Scientist: The target is a PIN domain-containing protein from Streptosporangiaceae: MIPFGYVLDDTVLIELGRFDLDLHRFILMLDQGRVRTGVPAIALATAEAMLSPDQRRLIRGMMEALENIHLEVIASAAEAERLSEVLAQMEQPPDMAAAHTIAVAQHLDWPILTMSTPRWEAVKAHLPWRLELVHIHDLDD

The starting binder is a nanobody: QVQLVESGGGLVQAEGSLRLSCLVSGDVKRVHAMGWYRQAPGKQREFVARIILGVVITYADSVRGRFTISKDNSKKTLYLQMGSLQPEDTAVYYCRLRSSSSYWGQGTQVTVSS

Here is the predicted structure of the unmutated complex.
């Protein structure tokens, strides 16, 4: 019934904050086409920790302006449980941005959009299930 | 198993039109991109048109304004409407589908006579 959307990982969020014009245009075109995207709250926090205050405002402004991009929060026991199930499978110290991105992607049954396949290699190696990763640049070629 | 079957190729006079179809069969869970490529005799295969994530459309400069890519999800079919055809458009046209893997069709010949 509802078509699938995409979950944005921290590598996408970092590059949006760094004002990659091609990526901004791509995300805008997805929204104009009503393609749903989810932003895991911990991935956003992790990405913003690597950005200046102006760069953080850019991401927040975009999320407020676009209709089909949604923050995915941890505001219920069910959401916390989904995250904890992913964390239980990870090496210490856990990659918290990856964990929340996986939990959101599994719950929504959506692929993860990424700017970096290497970012996921260590995480994938220890999980008991397969991640559907879609590298934005691979789609352009 | 995923299969792509192109149709609609043929012989057409310059300035004519053709519509190519690519029927997708098999178990395809998620389609991230679909597109058309072409290969003229003695040349490298080149990009023609692509739909990314169902909504982002791009064209090669050589076909922009003359060709239109579209799809019909209910029929699992990708289309390429080719107008104002020129002899330089003569090639085998291939459909490509990108999901977790990349799939190619067998190709369909388009021949544009002068």
């Amino acid at each position: 019934m509802i078509p699938f959307g995409y979950v944005l990982d921290d590598t996408v969020l970092i590059e949006l904050g760094r004002f990659d014009l091609d990526l901004h245009r791509f995300i805008l075109m997805l929204d104009q086409g009503r393609v749903r995207t989810g932003v895991p709250a911990i991935a956003l926090a992790t990405a913003e920790a690597m950005l200046s205050p102006d760069q953080r405002r850019l991401i927040r402004g975009m999320m407020e302006a676009l209709e089909n991009i949604h923050l995915e929060v941890i505001a219920s026991a069910a959401e916390a449980e989904r995250l904890s199930e992913v964390l239980a499978q990870m090496e210490q110290p856990p990659d918290m941005a990856a964990a929340h991105t996986i939990a959101v992607a599994q719950h929504l049954d959506w692929p993860i959009l990424t700017m970096s396949t290497p970012r996921w290699e260590a995480v994938k190696a220890h999980l008991p299930w397969r991640l559907e990763l879609v590298h934005i640049h691979d789609l352009d070629d | 198993q995923v299969q792509l079957v192109e149709s609609g190729g043929g012989l057409v006079q310059a300035e004519g039109s053709l519509r190519l179809s690519c029927l997708v069969s098999g178990d395809v869970k998620r389609v991230h991109a679909m597109g058309w490529y072409r290969q003229a005799p003695g040349k490298q295969r080149e990009f023609v048109a692509r739909i990314i994530l169902g909504v982002v459309i791009t064209y090669a400069d050589s076909v922009r304004g003359r060709f239109t890519i579209s799809k019909d999800n209910s029929k699992k079919t990708l289309y390429l409407q080719m107008g104002s055809l020129q002899p330089e458009d003569t090639a085998v046209y291939y459909c490509r589908l990108r999901s977790s893997s990349s799939y190619w069709g067998q190709g369909t010949q388009v021949t544009v006579s002068s």

Where do they meet?

Colleague: The structures and mutation effects are all computed, with none measured by experiment. Numbering runs sequentially along each chain, without an antibody scheme.

The binder's CDR2 residues I52, L53, V55 and V56 cover a hydrophobic patch that includes target F26, M29, L30, V35 and L139. In CDR1, R30 forms salt bridges with target D109 and E132, while H32 hydrogen-bonds to target Y6 and E132. Binder Y37, R50, R96 and R98 hydrogen-bond to the backbone of the target's acidic tail, D138 to D141.

Scientist: What does R98→S in CDR3 do to binding?

Colleague: Predicted binding is reduced. Arginine reaches the backbone of target D138, and serine is probably too short to do so. The mutant has no reliable placement to confirm that.

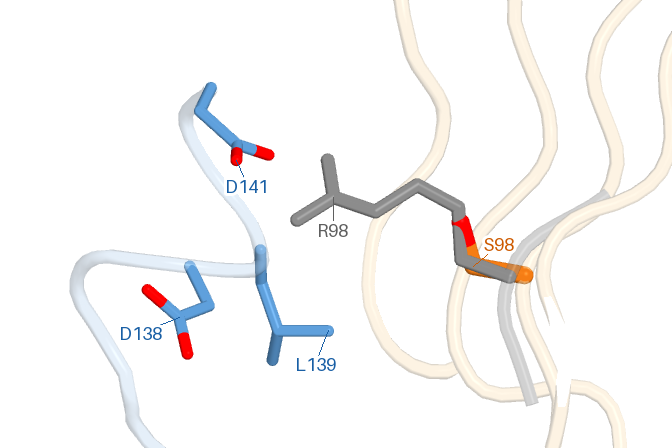
R98→S near target D138, L139 and D141, with the old side chain gray, the new one orange and target residues blue. Each close-up shows one of several predicted models, with close polar atoms joined by dashes; the text goes by what most predictions agree on, which may be fewer bonds.

Scientist: Would R30→L outcompete the starting design?

Colleague: No, it is predicted to lose badly. Leucine cannot reproduce arginine's salt bridges or its hydrogen bond to the target D109 backbone. Its own contacts are uncertain, but a purely hydrophobic group may suit this acidic spot poorly.

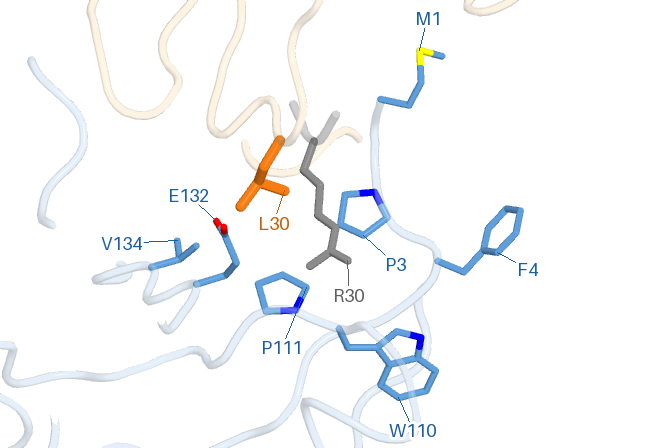
R30→L near target P3, F4, P111 and E132.

Scientist: Would H32→W be worth keeping?

Colleague: No, modelled binding declines sharply, with no dependable pose. Histidine makes its two hydrogen bonds while nestled against target Y6, P111 and V134, and the larger ring may not fit that arrangement.

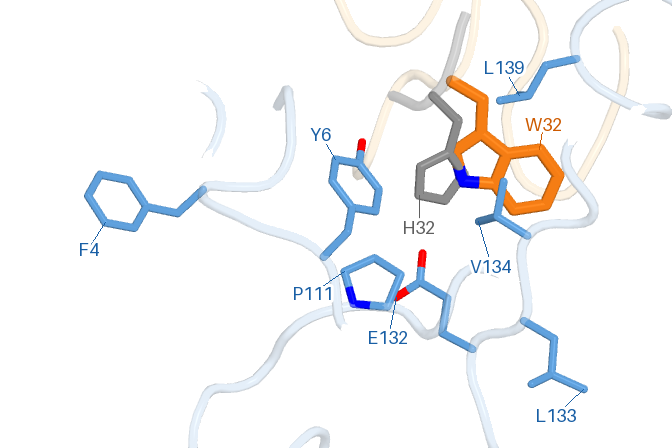
H32→W near target Y6, P111, E132 and V134.

Scientist: Does T58→K undermine what the starting design does well?

Colleague: No, it builds on it, improving predicted binding. Threonine makes no lasting contact from this CDR2 position, whereas lysine lies against target D140 and forms a salt bridge. Its reach and positive charge probably explain the gain. This mutant becomes the current lead.

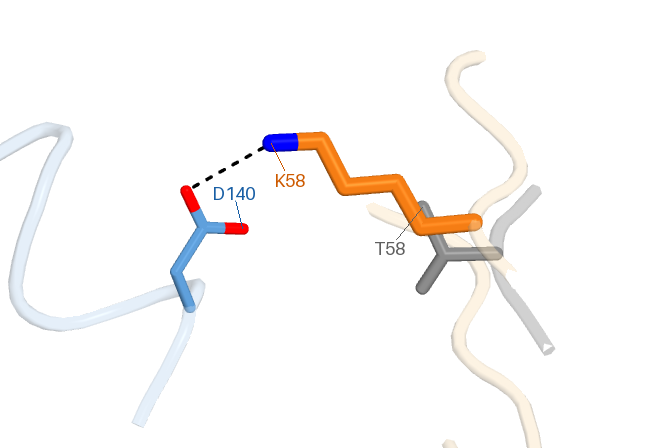
T58→K near target D140.

Scientist: Should S100→R bind worse than the current lead?

Colleague: No, it is expected to bind about the same. This CDR3 serine has no steady partner. Arginine touches target R130 and E132, but repulsion from R130 may cancel the added packing. Serine stays.

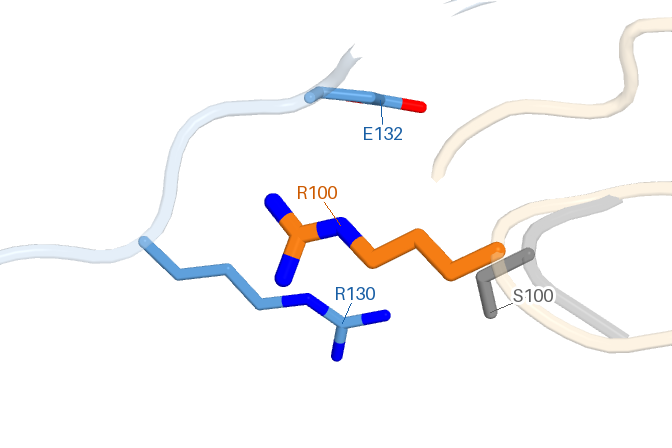
S100→R near target R130 and E132.

Scientist: What is the consequence of R30→M?

Colleague: Weaker predicted binding. Methionine still rests against target D109, P111 and E132, but without the salt bridges or hydrogen bond, and binder H32 loses its bond to target Y6. Packing alone seems a poor substitute for polar contact here.

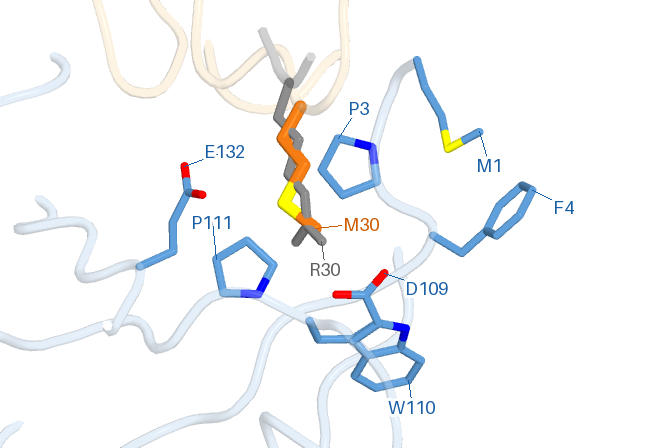
R30→M near target P3, D109, P111 and E132.

Scientist: Would L53→Y outcompete the current lead?

Colleague: No, it is predicted to fall far behind. Leucine sits among target Y6, F26, L30, L113 and L139. The mutant cannot be placed with confidence, perhaps because tyrosine is too large and polar for that pocket.

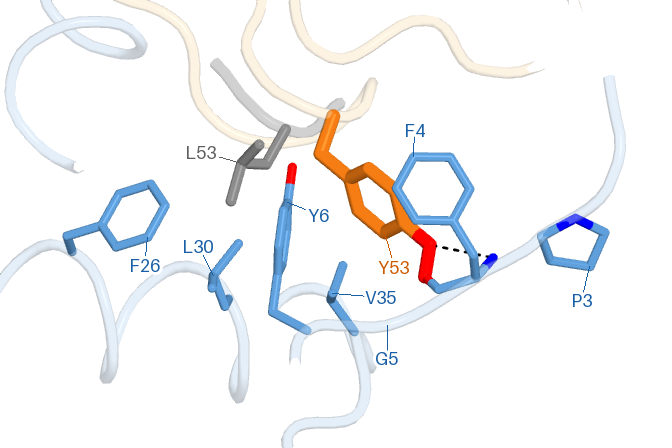
L53→Y near target Y6, F26, L30 and V35.

Scientist: Is V55→L worth adopting?

Colleague: No, computed binding drops steeply. Valine fits against target L30, G33 and V35. No clear binding mode emerges with leucine, suggesting that this close approach leaves little room for a longer side chain.

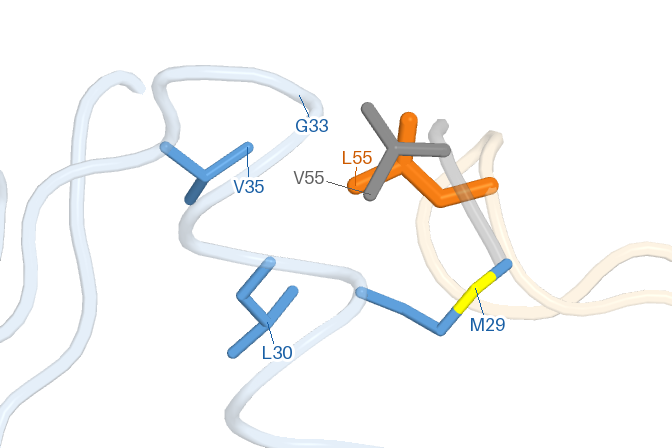
V55→L near target M29, L30, G33 and V35.

Scientist: Does I52→P undermine the current lead?

Colleague: Yes, severely, according to the prediction. Isoleucine spans target F26 and L139, linking the hydrophobic patch with the tail. Proline might both remove that packing and distort CDR2, though its position is unresolved.

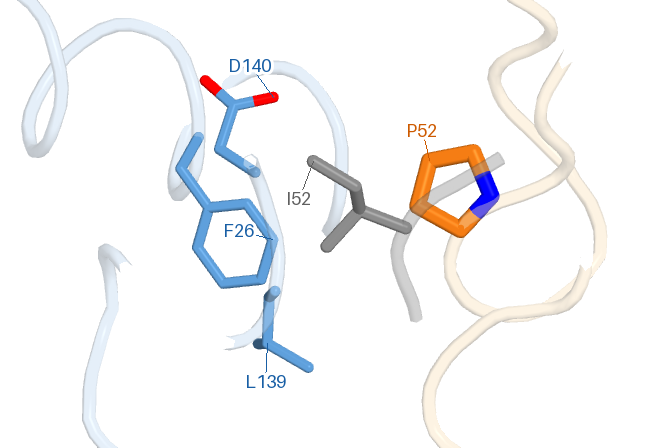
I52→P near target F26, L139 and D140.

Scientist: Should we expect weaker binding from I57→Y?

Colleague: No, predicted binding is about the same. Isoleucine only grazes target M29 and tyrosine finds no steady partner, so this CDR2 position seems to contribute little. Isoleucine stays.

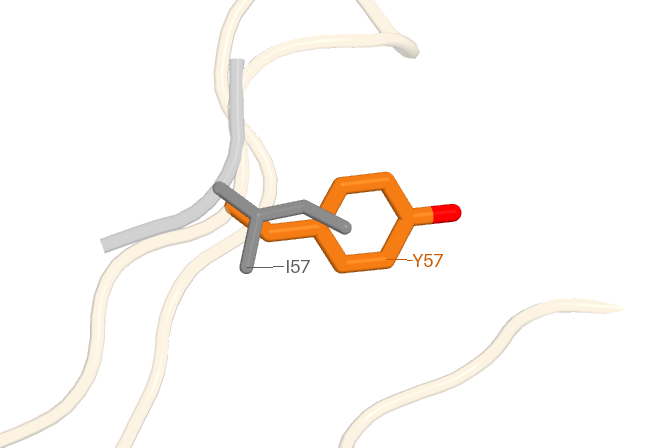
I57→Y, with no target residue close enough to be drawn.

Scientist: How would you summarise V56→L?

Colleague: Reduced binding in the model. Leucine keeps valine's contacts with target F26 and M29 but loses L30. Binder V55 also loses target V35, although binder I52 gains target D140. The extra bulk may shift the loop.

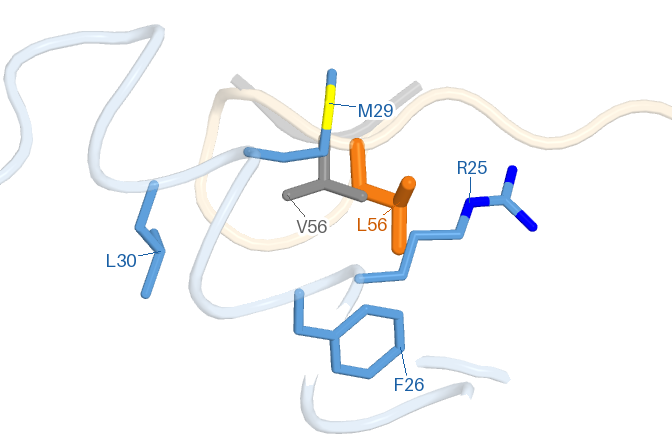
V56→L near target F26, M29 and L30.

Scientist: Would R96→N beat the current lead?

Colleague: Probably not; the predictions are evenly matched. Asparagine gives up this CDR3 arginine's hydrogen bond to the target D141 backbone and gains nothing, so that bond appears dispensable. The current lead keeps arginine.

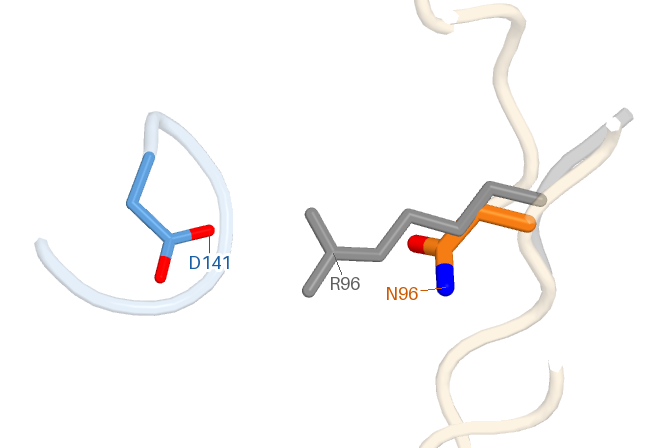
R96→N near target D141.

Scientist: Would R30→N together with H32→W be worth keeping?

Colleague: No, predicted binding declines. Binder N30 touches only target P111, while W32 lies against target V134 and L139. The salt bridges and hydrogen bonds from both positions disappear. Binder V24 and V31 now touch target M1, and S100 hydrogen-bonds to target R130, apparently without making up the loss.

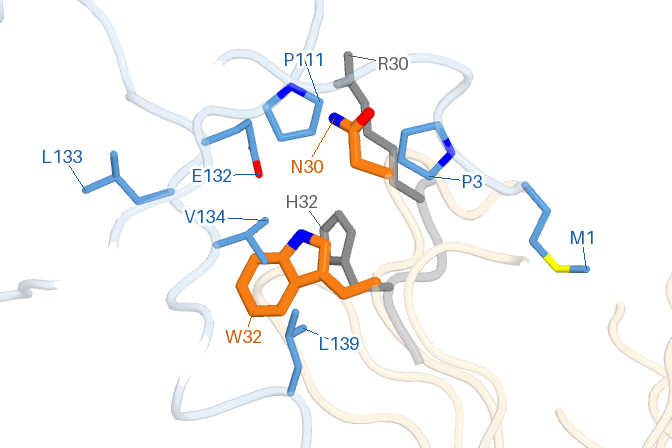
R30→N and H32→W near target M1, P111, V134 and L139.

Scientist: Does V55→W undercut the current lead?

Colleague: Yes, predicted binding is far worse, with no trustworthy pose. Like leucine, tryptophan probably overfills valine's space beside target L30, G33 and V35.

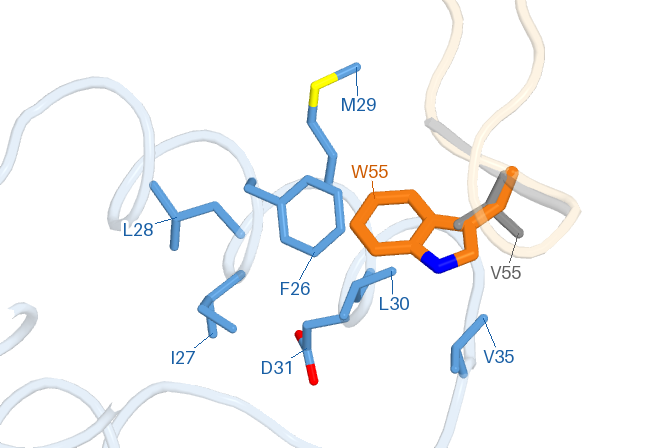
V55→W laid onto the earlier design's pose, near target M29, L30 and V35.

Scientist: Should H32→Q with A33→V bind worse than the current lead?

Colleague: No, the pair is expected to bind better. Glutamine keeps contact with target V134 and L139 but loses P111 and the hydrogen bonds to Y6 and E132. Binder L53 also loses target L113. Valine, however, packs against target L139, which alanine only brushes. That fuller hydrophobic contact may outweigh the losses, though neither mutation can be credited separately. Both join K58 in the current lead.

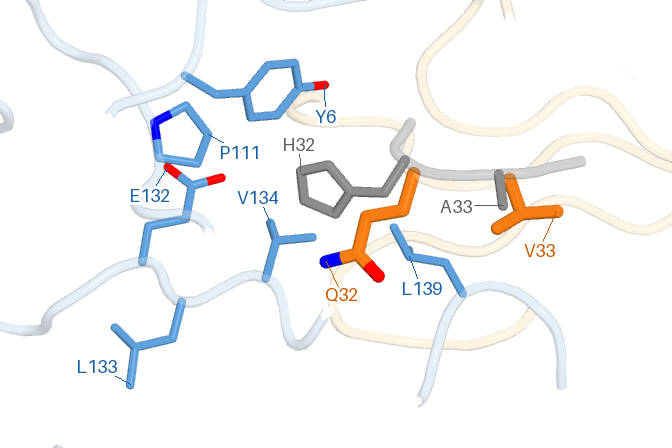
H32→Q and A33→V near target Y6, E132, V134 and L139.

Scientist: What follows from R30→K with R98→H?

Colleague: Greatly reduced predicted binding, and no reliable placement. Lysine keeps the charge but may miss arginine's bonding geometry at target D109 and E132, while histidine may fall short of target D138. Either or both could be responsible.

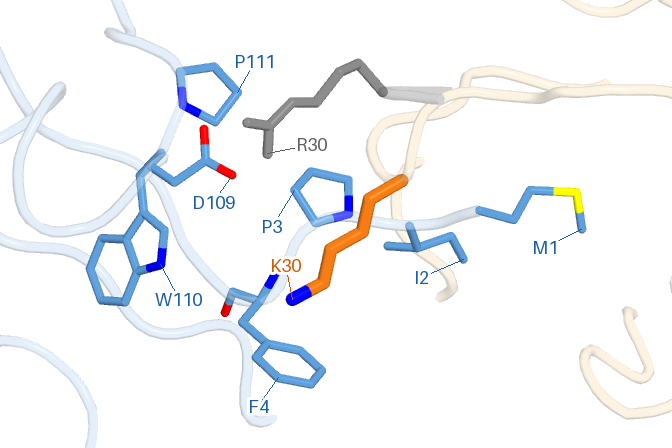
R30→K laid onto the earlier design's pose, near target P3, D109 and P111.

Scientist: Would R30→N alone outcompete the current lead?

Colleague: Yes, it is predicted to, and it is kept. The salt bridges go, but asparagine hydrogen-bonds to target E132, packs against P3 and P111, and pairs backbone to backbone with target M1. Binder V28 gains target M1, and binder V31 gains target I2. A short polar residue may let CDR1 settle against the target's N-terminus. Asparagine lacks both hydrogen bonds in the earlier W32 mutant, so its neighbours seem to matter.

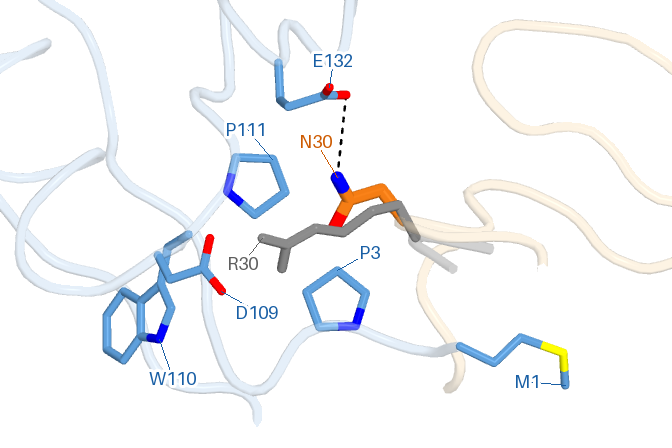
R30→N near target M1, P3, P111 and E132.

Scientist: Which design is best overall?

Colleague: The one carrying R30→N, H32→Q, A33→V and T58→K: QVQLVESGGGLVQAEGSLRLSCLVSGDVKNVQVMGWYRQAPGKQREFVARIILGVVIKYADSVRGRFTISKDNSKKTLYLQMGSLQPEDTAVYYCRLRSSSSYWGQGTQVTVSS

It is predicted to bind far better than the starting design, with moderate confidence in the modelled interface.

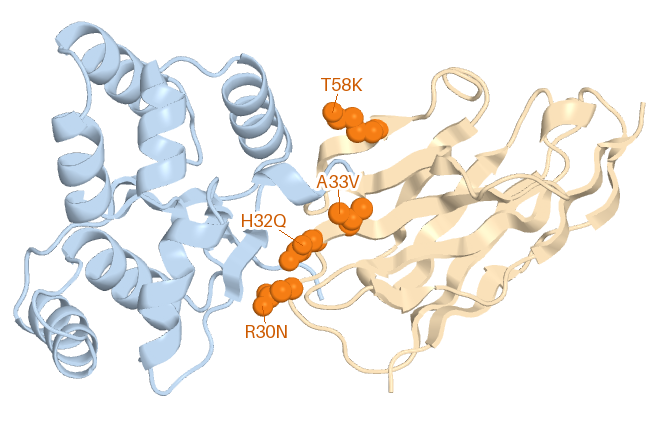
The final complex, with the target pale blue, the binder pale orange and side chains that differ from the start as orange spheres.

Scientist: What does this target want from a binder?

Colleague: The predictions favor closely fitting aliphatic residues, binder I52, L53, V55 and V56, on the patch around target F26 and L30. At the acidic tail, they favor binder K58 beside target D140 and R98 reaching the target D138 backbone. In CDR1, they favor the Q32 and V33 pair against target L139 and, alongside it, a small polar N30 bonding to target E132 and M1.

The mutations tried at binder positions 57, 96 and 100 make little predicted difference. The models argue against proline at 52, extra bulk at 53, 55 or 56, tryptophan at 32, hydrophobic replacements at 30, and shortening R98 to serine.